The surface that this nanobody covers on its target, a cupin from Bacillota, is made of several β-strands, their neighboring loops and a short helical stretch. It mixes nonpolar patches with acidic and basic side chains.

Target sequence: MKITKIDLTRELPQETDFIFSEKPVQGARLGKSGNNLYICSPRRYKLYTDASDTVSFLEGSGHFKWARGEKDFTAGDTFLVQECGEYEINGACTFIVLRD

Starting nanobody: EVQLVESGGGLVQPGGSLTLSCAASGFTFSNRVVAWYRQAPGKKRELVAYIYGGGSARYMKSVKGRFTISRDNAKNSVYLQMNSLRAEDTAVYYCAARPSIMEPFYWGQGTLVTVSS

In silico complex, binder last:
């Protein structure tokens, strides 16, 4: 798995474009819009990708963690997550996962 | 207890300028993303700009270069400077932010901007 900081070159979906689950998922607010995710996580959120994810942070700071590394993030950062696998996002944060 | 209050709207001619303000009470804007949205008559509410906790900003394409979002954490306030206003900018403008990480955006009542000759 490879996680690289990139510039975001598209407009992000709005919060209102997502349908949020009634109950917390992994302790977080999870919204879905097609394959895209909107996540408001108070602590830790696990994700799996079988292709690639673009992850854009709206609020908070913390770090990615995966089998072979860690990488810090802060609000306004965007990352490309490549190569199949599991990763964690640690820290209180709000972020969008683009999968289209 | 949690409130967002927008102000600064009014009538302005095309090419004119306005500054909108948003003040928060019951929570602090520090480290929050704060957004301006607008809703024109008969249209869906649309994002205008974000300002991130660190002060960087993103804009919708139609306002980039004309609008500037800024924050003053000491005053618990966010501003939208609108220059080179056009008739299509006519809308009710809303400030939005989350009081805590697990909550949706809270919204103010809005402030009306009318751009007309």
């Amino acid at each position: 798995m490879k996680i690289t900081k990139i510039d975001l070159t598209r407009e992000l979906p709005q919060e209102t474009d997502f349908i949020f689950s009634e109950k917390p998922v992994q302790g977080a607010r999870l919204g879905k819009s097609g394959n895209n995710l909107y996540i408001c996580s108070p602590r830790r959120y696990k994700l799996y990708t079988d292709a690639s994810d673009t992850v854009s942070f709206l609020e908070g700071s913390g770090h990615f963690k995966w089998a072979r590394g860690e990488k810090d993030f802060t609000a306004g950062d965007t990352f490309l997550v490549q190569e199949c696998g599991e990763y964690e996002i640690n820290g209180a944060c709000t972020f969008i996962v683009l999968r289209d | 207890e949690v409130q967002l209050v927008e102000s600064g709207g009014g009538l302005v001619q095309p090419g004119g300028s306005l500054t909108l303000s948003c003040a928060a009470s019951g929570f602090t804007f520090s480290n929050r993303v704060v957004a301006w949205y607008r809703q024109a008559p008969g249209k869906k509410r649309e994002l205008v700009a974000y300002i991130y906790g660190g002060g960087s900003a993103r804009y919708m394409k139609s306002v980039k270069g004309r609008f500037t979002i800024s924050r003053d954490n000491a005053k618990n306030s966010v501003y939208l400077q609108m220059n080179s206003l056009r008739a299509e900018d006519t809308a009710v403008y809303y400030c939005a932010a989350r009081p805590s990480i697990m909550e949706p955006f809270y919204w103010g009542q809005g402030t009306l901007v009318t751009v007309s000759s």

Residues are numbered sequentially along each chain, without an antibody numbering scheme. Every complex described here is a computed model, and every outcome is a prediction rather than a measurement.

At the start, the binder's V33 (CDR1), Y50 and Y52 (CDR2) gather around target L58. In CDR3, R98 pairs with target E15 and E59, while I101 and M102 lie against target P42. Each step modifies the current lead, the best design so far.

## Step 1: R58V and R98L

Together, R58V and R98L are predicted to impair binding severely. Binder R58, in CDR2, rests on target L8 and hydrogen-bonds to the R10 backbone, while R98 supplements its salt bridges with a hydrogen bond to target Y38. Nonpolar side chains cannot make these bonds, which may be why the variant has no reliable pose. The blame cannot be divided between the two.

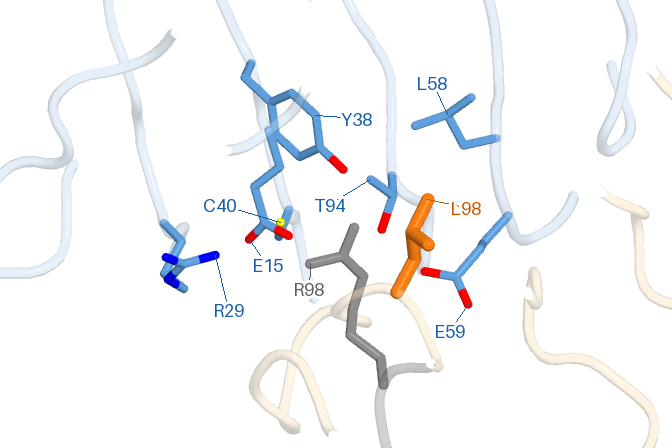
R98L, laid onto the earlier pose, with the old side chain gray, the new one orange and target residues, including E15, Y38 and E59, blue. In every panel, a dashed line is a polar contact in that particular model; the text goes by what most predictions agree on, which may be fewer bonds.

## Step 2: R32K and I101V

With R32K and I101V, predicted affinity decreases sharply. Binder R32 only grazes target E59, whereas I101 sits against target P42 and C93. Shortening the isoleucine may loosen that fit, but the variant cannot be placed confidently and neither substitution is tested alone.

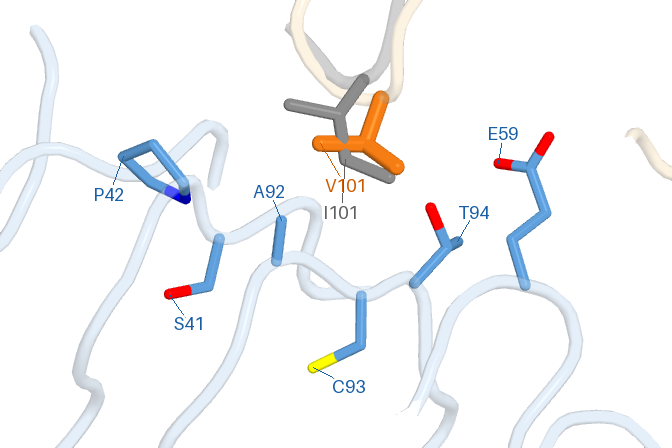
I101V near target P42, A92 and C93.

## Step 3: P104Y

The CDR3 substitution P104Y is predicted to improve binding and gives a new lead. Tyrosine keeps proline's contact with target R29 and also reaches F20. Elsewhere, binder M60 gains contact with target E11, Y50 leaves target L58, and F105 loses its backbone hydrogen bond to target E15. The benefit could come from the added packing or from releasing proline's restraint on the loop.

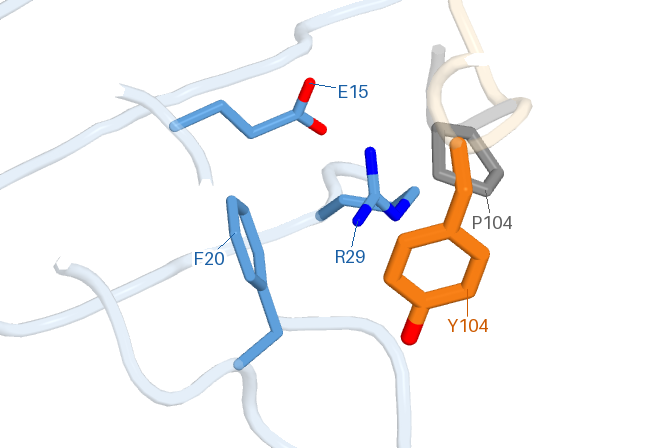
P104Y beside target E15, F20 and R29.

## Step 4: Y104W

Y104W underperforms the current lead in silico. Tryptophan meets the same target residues, F20 and R29, so the contacts do not explain the decline. Tyrosine stays.

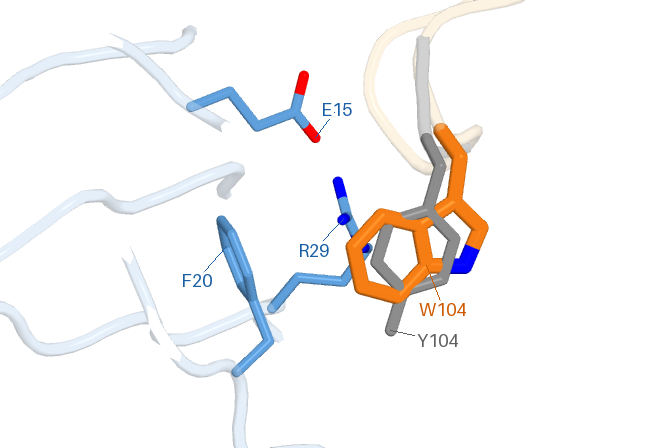
Y104W beside target E15, F20 and R29.

## Step 5: R58H

R58H brings a large decrease in predicted affinity. In the current lead, this arginine lies along target L8 and hydrogen-bonds to its backbone. Histidine, shorter and mostly uncharged, probably cannot reproduce that arrangement, and no convincing complex emerges.

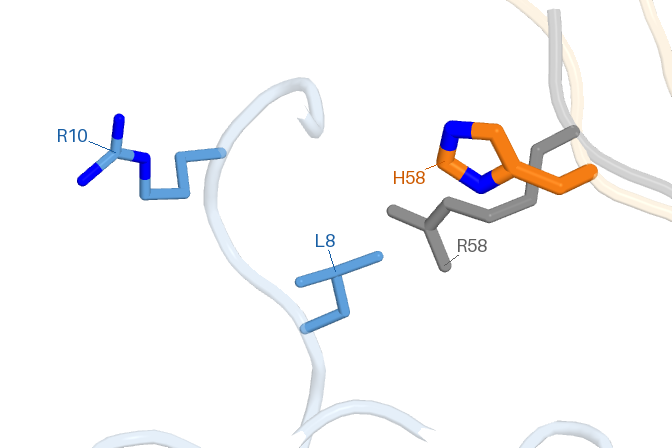
R58H near target L8 and R10.

## Step 6: Y52F and F105N

Combining Y52F with F105N is predicted to impair binding greatly. F52 still covers target L58 and G76, while N105 replaces packing against target E15 with a hydrogen bond. Binder R58 also loses its bond to target L8, and R98 its packing against target Y38. Lost nonpolar surface at 105 is a plausible cause, though the missing hydroxyl at 52 may contribute.

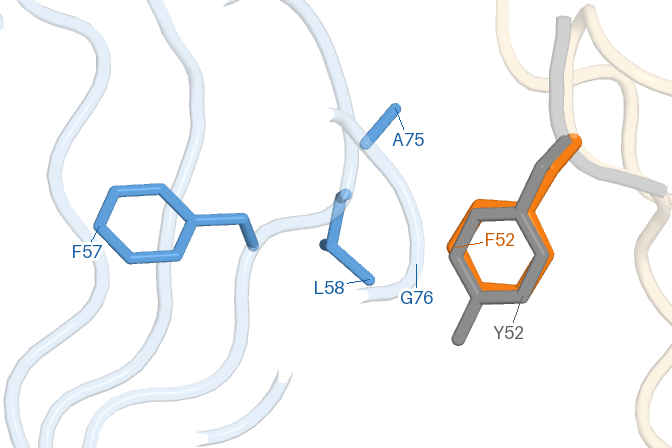
Y52F near target L58, A75 and G76.

## Step 7: R98T

On its own, R98T underperforms by a wide margin in silico, leaving no dependable pose. Threonine is too short to span target E15, E59 and Y38, and has no charge to offer the glutamates. Arginine's attractions apparently outweigh any repulsion from nearby target R29.

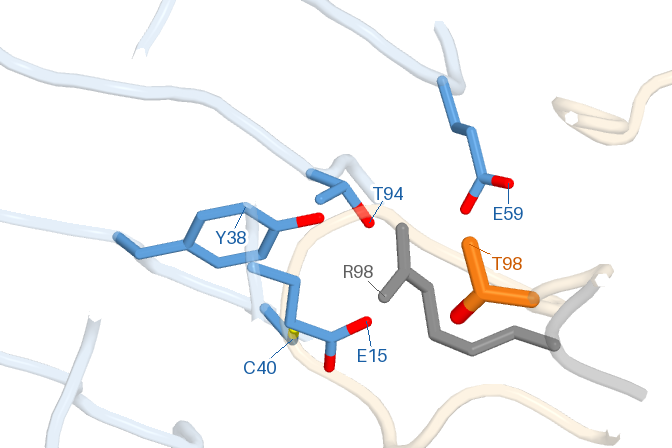
R98T, laid onto the earlier pose, near target E15, Y38 and E59.

## Step 8: V33T

Predicted affinity decreases steeply with V33T. Valine nestles against target L58 and E59 and bonds to E59 through its backbone. Threonine still touches E59, but hydrogen-bonds to the L58 backbone instead of packing there, and contacts shift in CDR2 and CDR3. Since the side chains are similar in size, the site appears to prefer a nonpolar one.

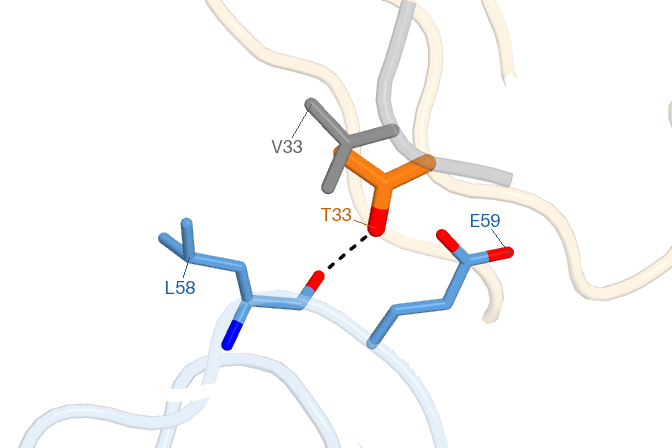
V33T against target L58 and E59.

## Step 9: I101P

I101P is predicted to impair binding strongly. Proline lacks isoleucine's reach toward target P42 and C93 and also constrains the backbone. Either effect could explain why the model finds no trustworthy placement.

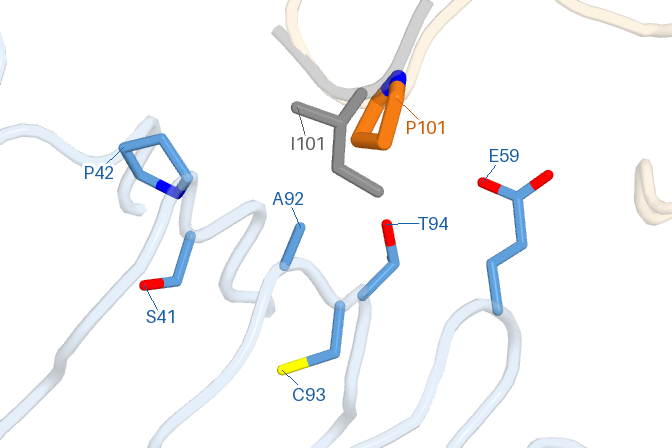
I101P near target P42, A92 and C93.

## Step 10: Y104G and F105L

The pair Y104G and F105L outperforms the current lead in silico and is carried forward. Glycine gives up the packing against target F20 and R29, while leucine maintains contact with target E15. Binder R98 shifts from target Y38 to T94 and now also packs against E15, and R58 loses its bond to target L8. A ring at 104 is thus dispensable here. A more flexible loop may settle better, but neither substitution can be credited alone.

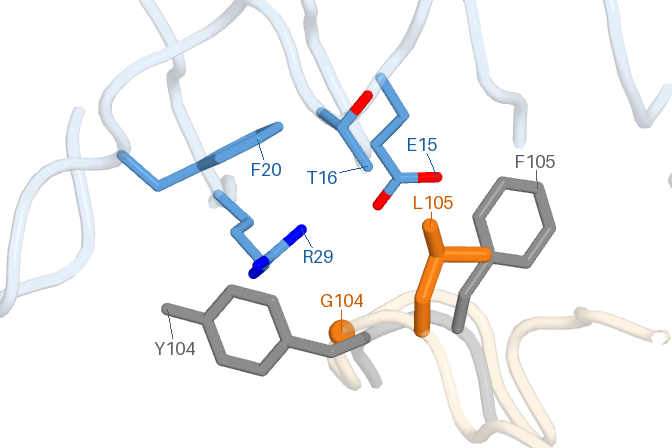
Y104G and F105L with target E15, T16, F20 and R29.

## Step 11: Y50S and R98N

Y50S with R98N greatly decreases predicted affinity. The nanobody adopts another pose, in which N98 contacts target F20 and the salt bridges to target E15 and E59 are gone. Position 50 is peripheral in both poses, skimming target L12 before and I19 after, so the lost arginine is the likelier cause.

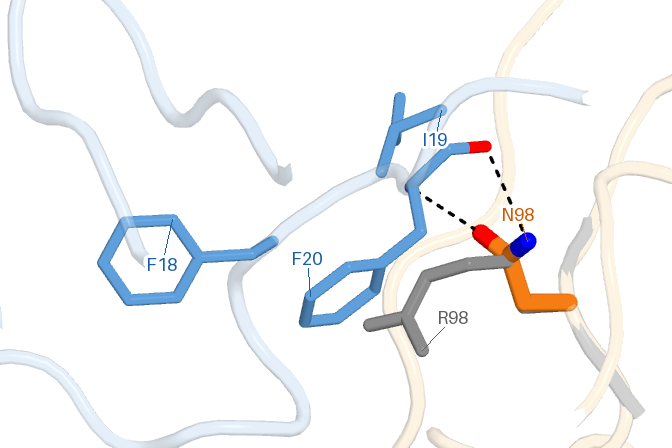
R98N, with the old binder laid onto the new pose, near target F18, I19 and F20.

## Step 12: E103D

E103D leaves predicted binding essentially unchanged and is not retained. The glutamate hardly meets target R29, whereas the shorter aspartate bonds to it through the binder's backbone. Binder R98 meanwhile loses its packing against target E15, so gain and loss may cancel.

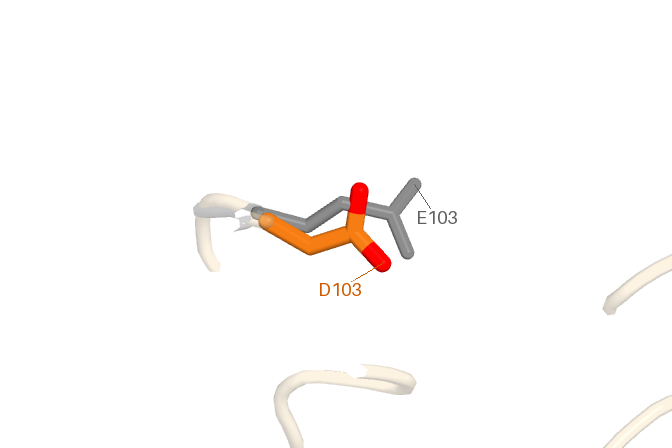
E103D, with no target residue close enough to be drawn.

## Step 13: S30G and G104E

Predicted affinity increases with S30G and G104E, and both enter the lead. Position 30 has no stable target contact before or after, and E104 only brushes target R29, although their opposite charges may help. Framework residues Y37 and R45 now engage target Q14, and R58 regains its bond to target L8, while R98 leaves target T94. The gain may be indirect and cannot be assigned to either substitution.

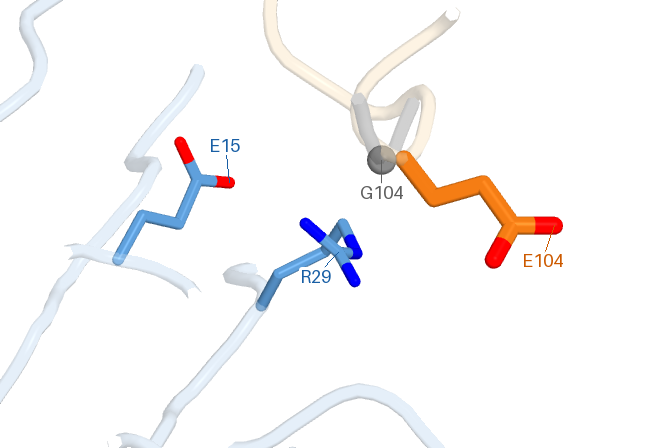
G104E near target E15 and R29.

## Step 14: R98G and E104R

The variant carrying R98G and E104R underperforms heavily in silico. R98's salt bridge to target E15 and hydrogen bond to Y38 disappear, the pose changes, and neither new residue holds a lasting contact. An arginine at 104 does not appear to replace the one at 98.

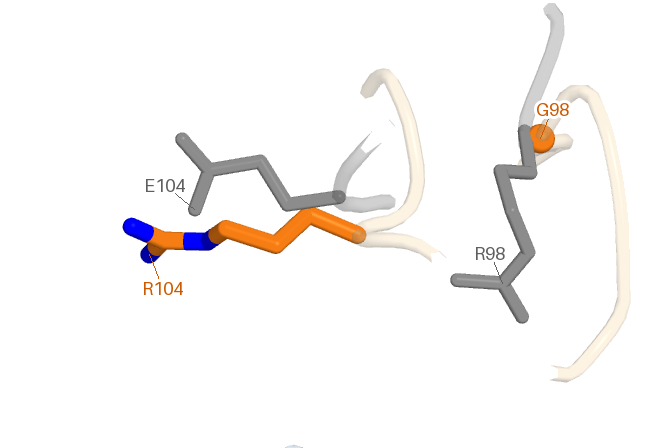
R98G and E104R, with the old binder laid onto the new pose and no target residue close enough to be drawn.

## Step 15: R98N

R98N alone is predicted to impair binding severely. The pose changes again, and the short, neutral asparagine keeps neither link to target E15 and Y38. This supports the inference that losing R98 is enough to explain step 11.

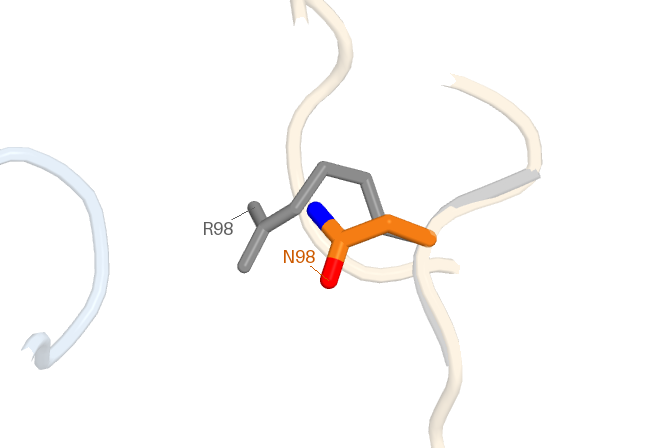
R98N, with the old binder laid onto the new pose and no target residue within drawing range.

## Step 16: E104S and L105I

With E104S and L105I, predicted affinity decreases. Serine hydrogen-bonds to target R29, and isoleucine still rests on target E15. Binder R98 gains a bond to target T94, while R45 loses its bond to target Q14. The lost negative charge or isoleucine's different branching might be responsible, but the contacts do not settle it.

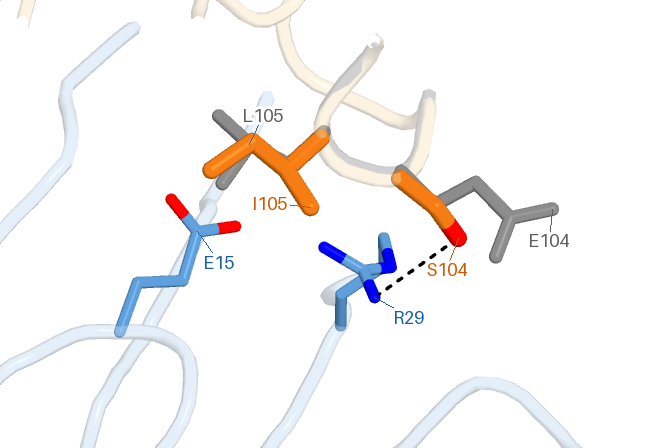
E104S and L105I beside target E15 and R29.

## Step 17: N31R

The CDR1 substitution N31R underperforms in silico and is set aside. Both side chains make only glancing contact with target E59, so the added charge yields no salt bridge. The contacts offer no reason for the loss.

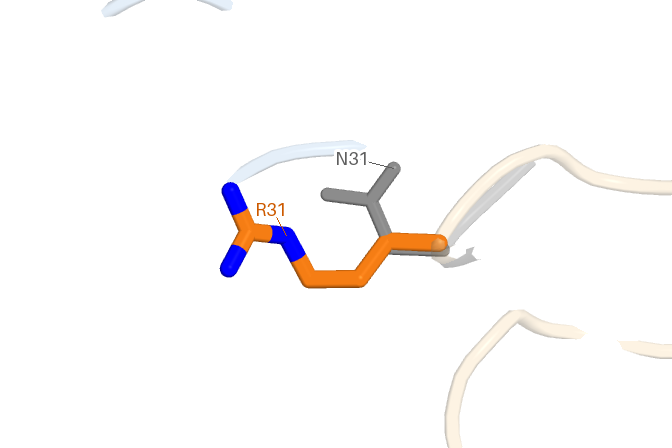
N31R, with no target residue near enough to be shown.

## What this target asks of a binder

The best design is the lead from step 13. It differs from the start by S30G, P104E and F105L, outperforms it by a wide margin in silico, and has a confidently modeled interface.

Final nanobody: EVQLVESGGGLVQPGGSLTLSCAASGFTFGNRVVAWYRQAPGKKRELVAYIYGGGSARYMKSVKGRFTISRDNAKNSVYLQMNSLRAEDTAVYYCAARPSIMEELYWGQGTLVTVSS

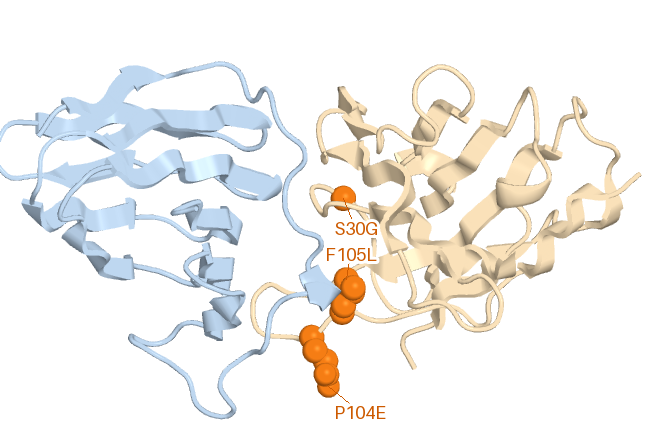
The final complex, with the target pale blue, the binder pale orange and the side chains that differ from the start as orange spheres.

Above all, the predictions favor arginine at binder position 98, where a long, positive side chain reaches target E15 and Y38. Every variant lacking it fares far worse. They also favor arginine at 58 against target L8, nonpolar valine at 33 against target L58 and E59, and isoleucine at 101 against target C40, P42 and C93. Binder Y52 and M102 extend the packing, and the framework meets target E11, Q14 and T16, though no step tests these contributions individually.

The room for variation lies mainly at binder positions 103 to 105. The favored combination has glutamate at 104 near target R29 and leucine at 105 against target E15, each introduced alongside another substitution. The predictions argue against shortening either key arginine or placing threonine at 33, proline at 101, tryptophan at 104 or arginine at 31. They also disfavor the variants that trade nonpolar packing at 33 or 105 for a hydrogen bond.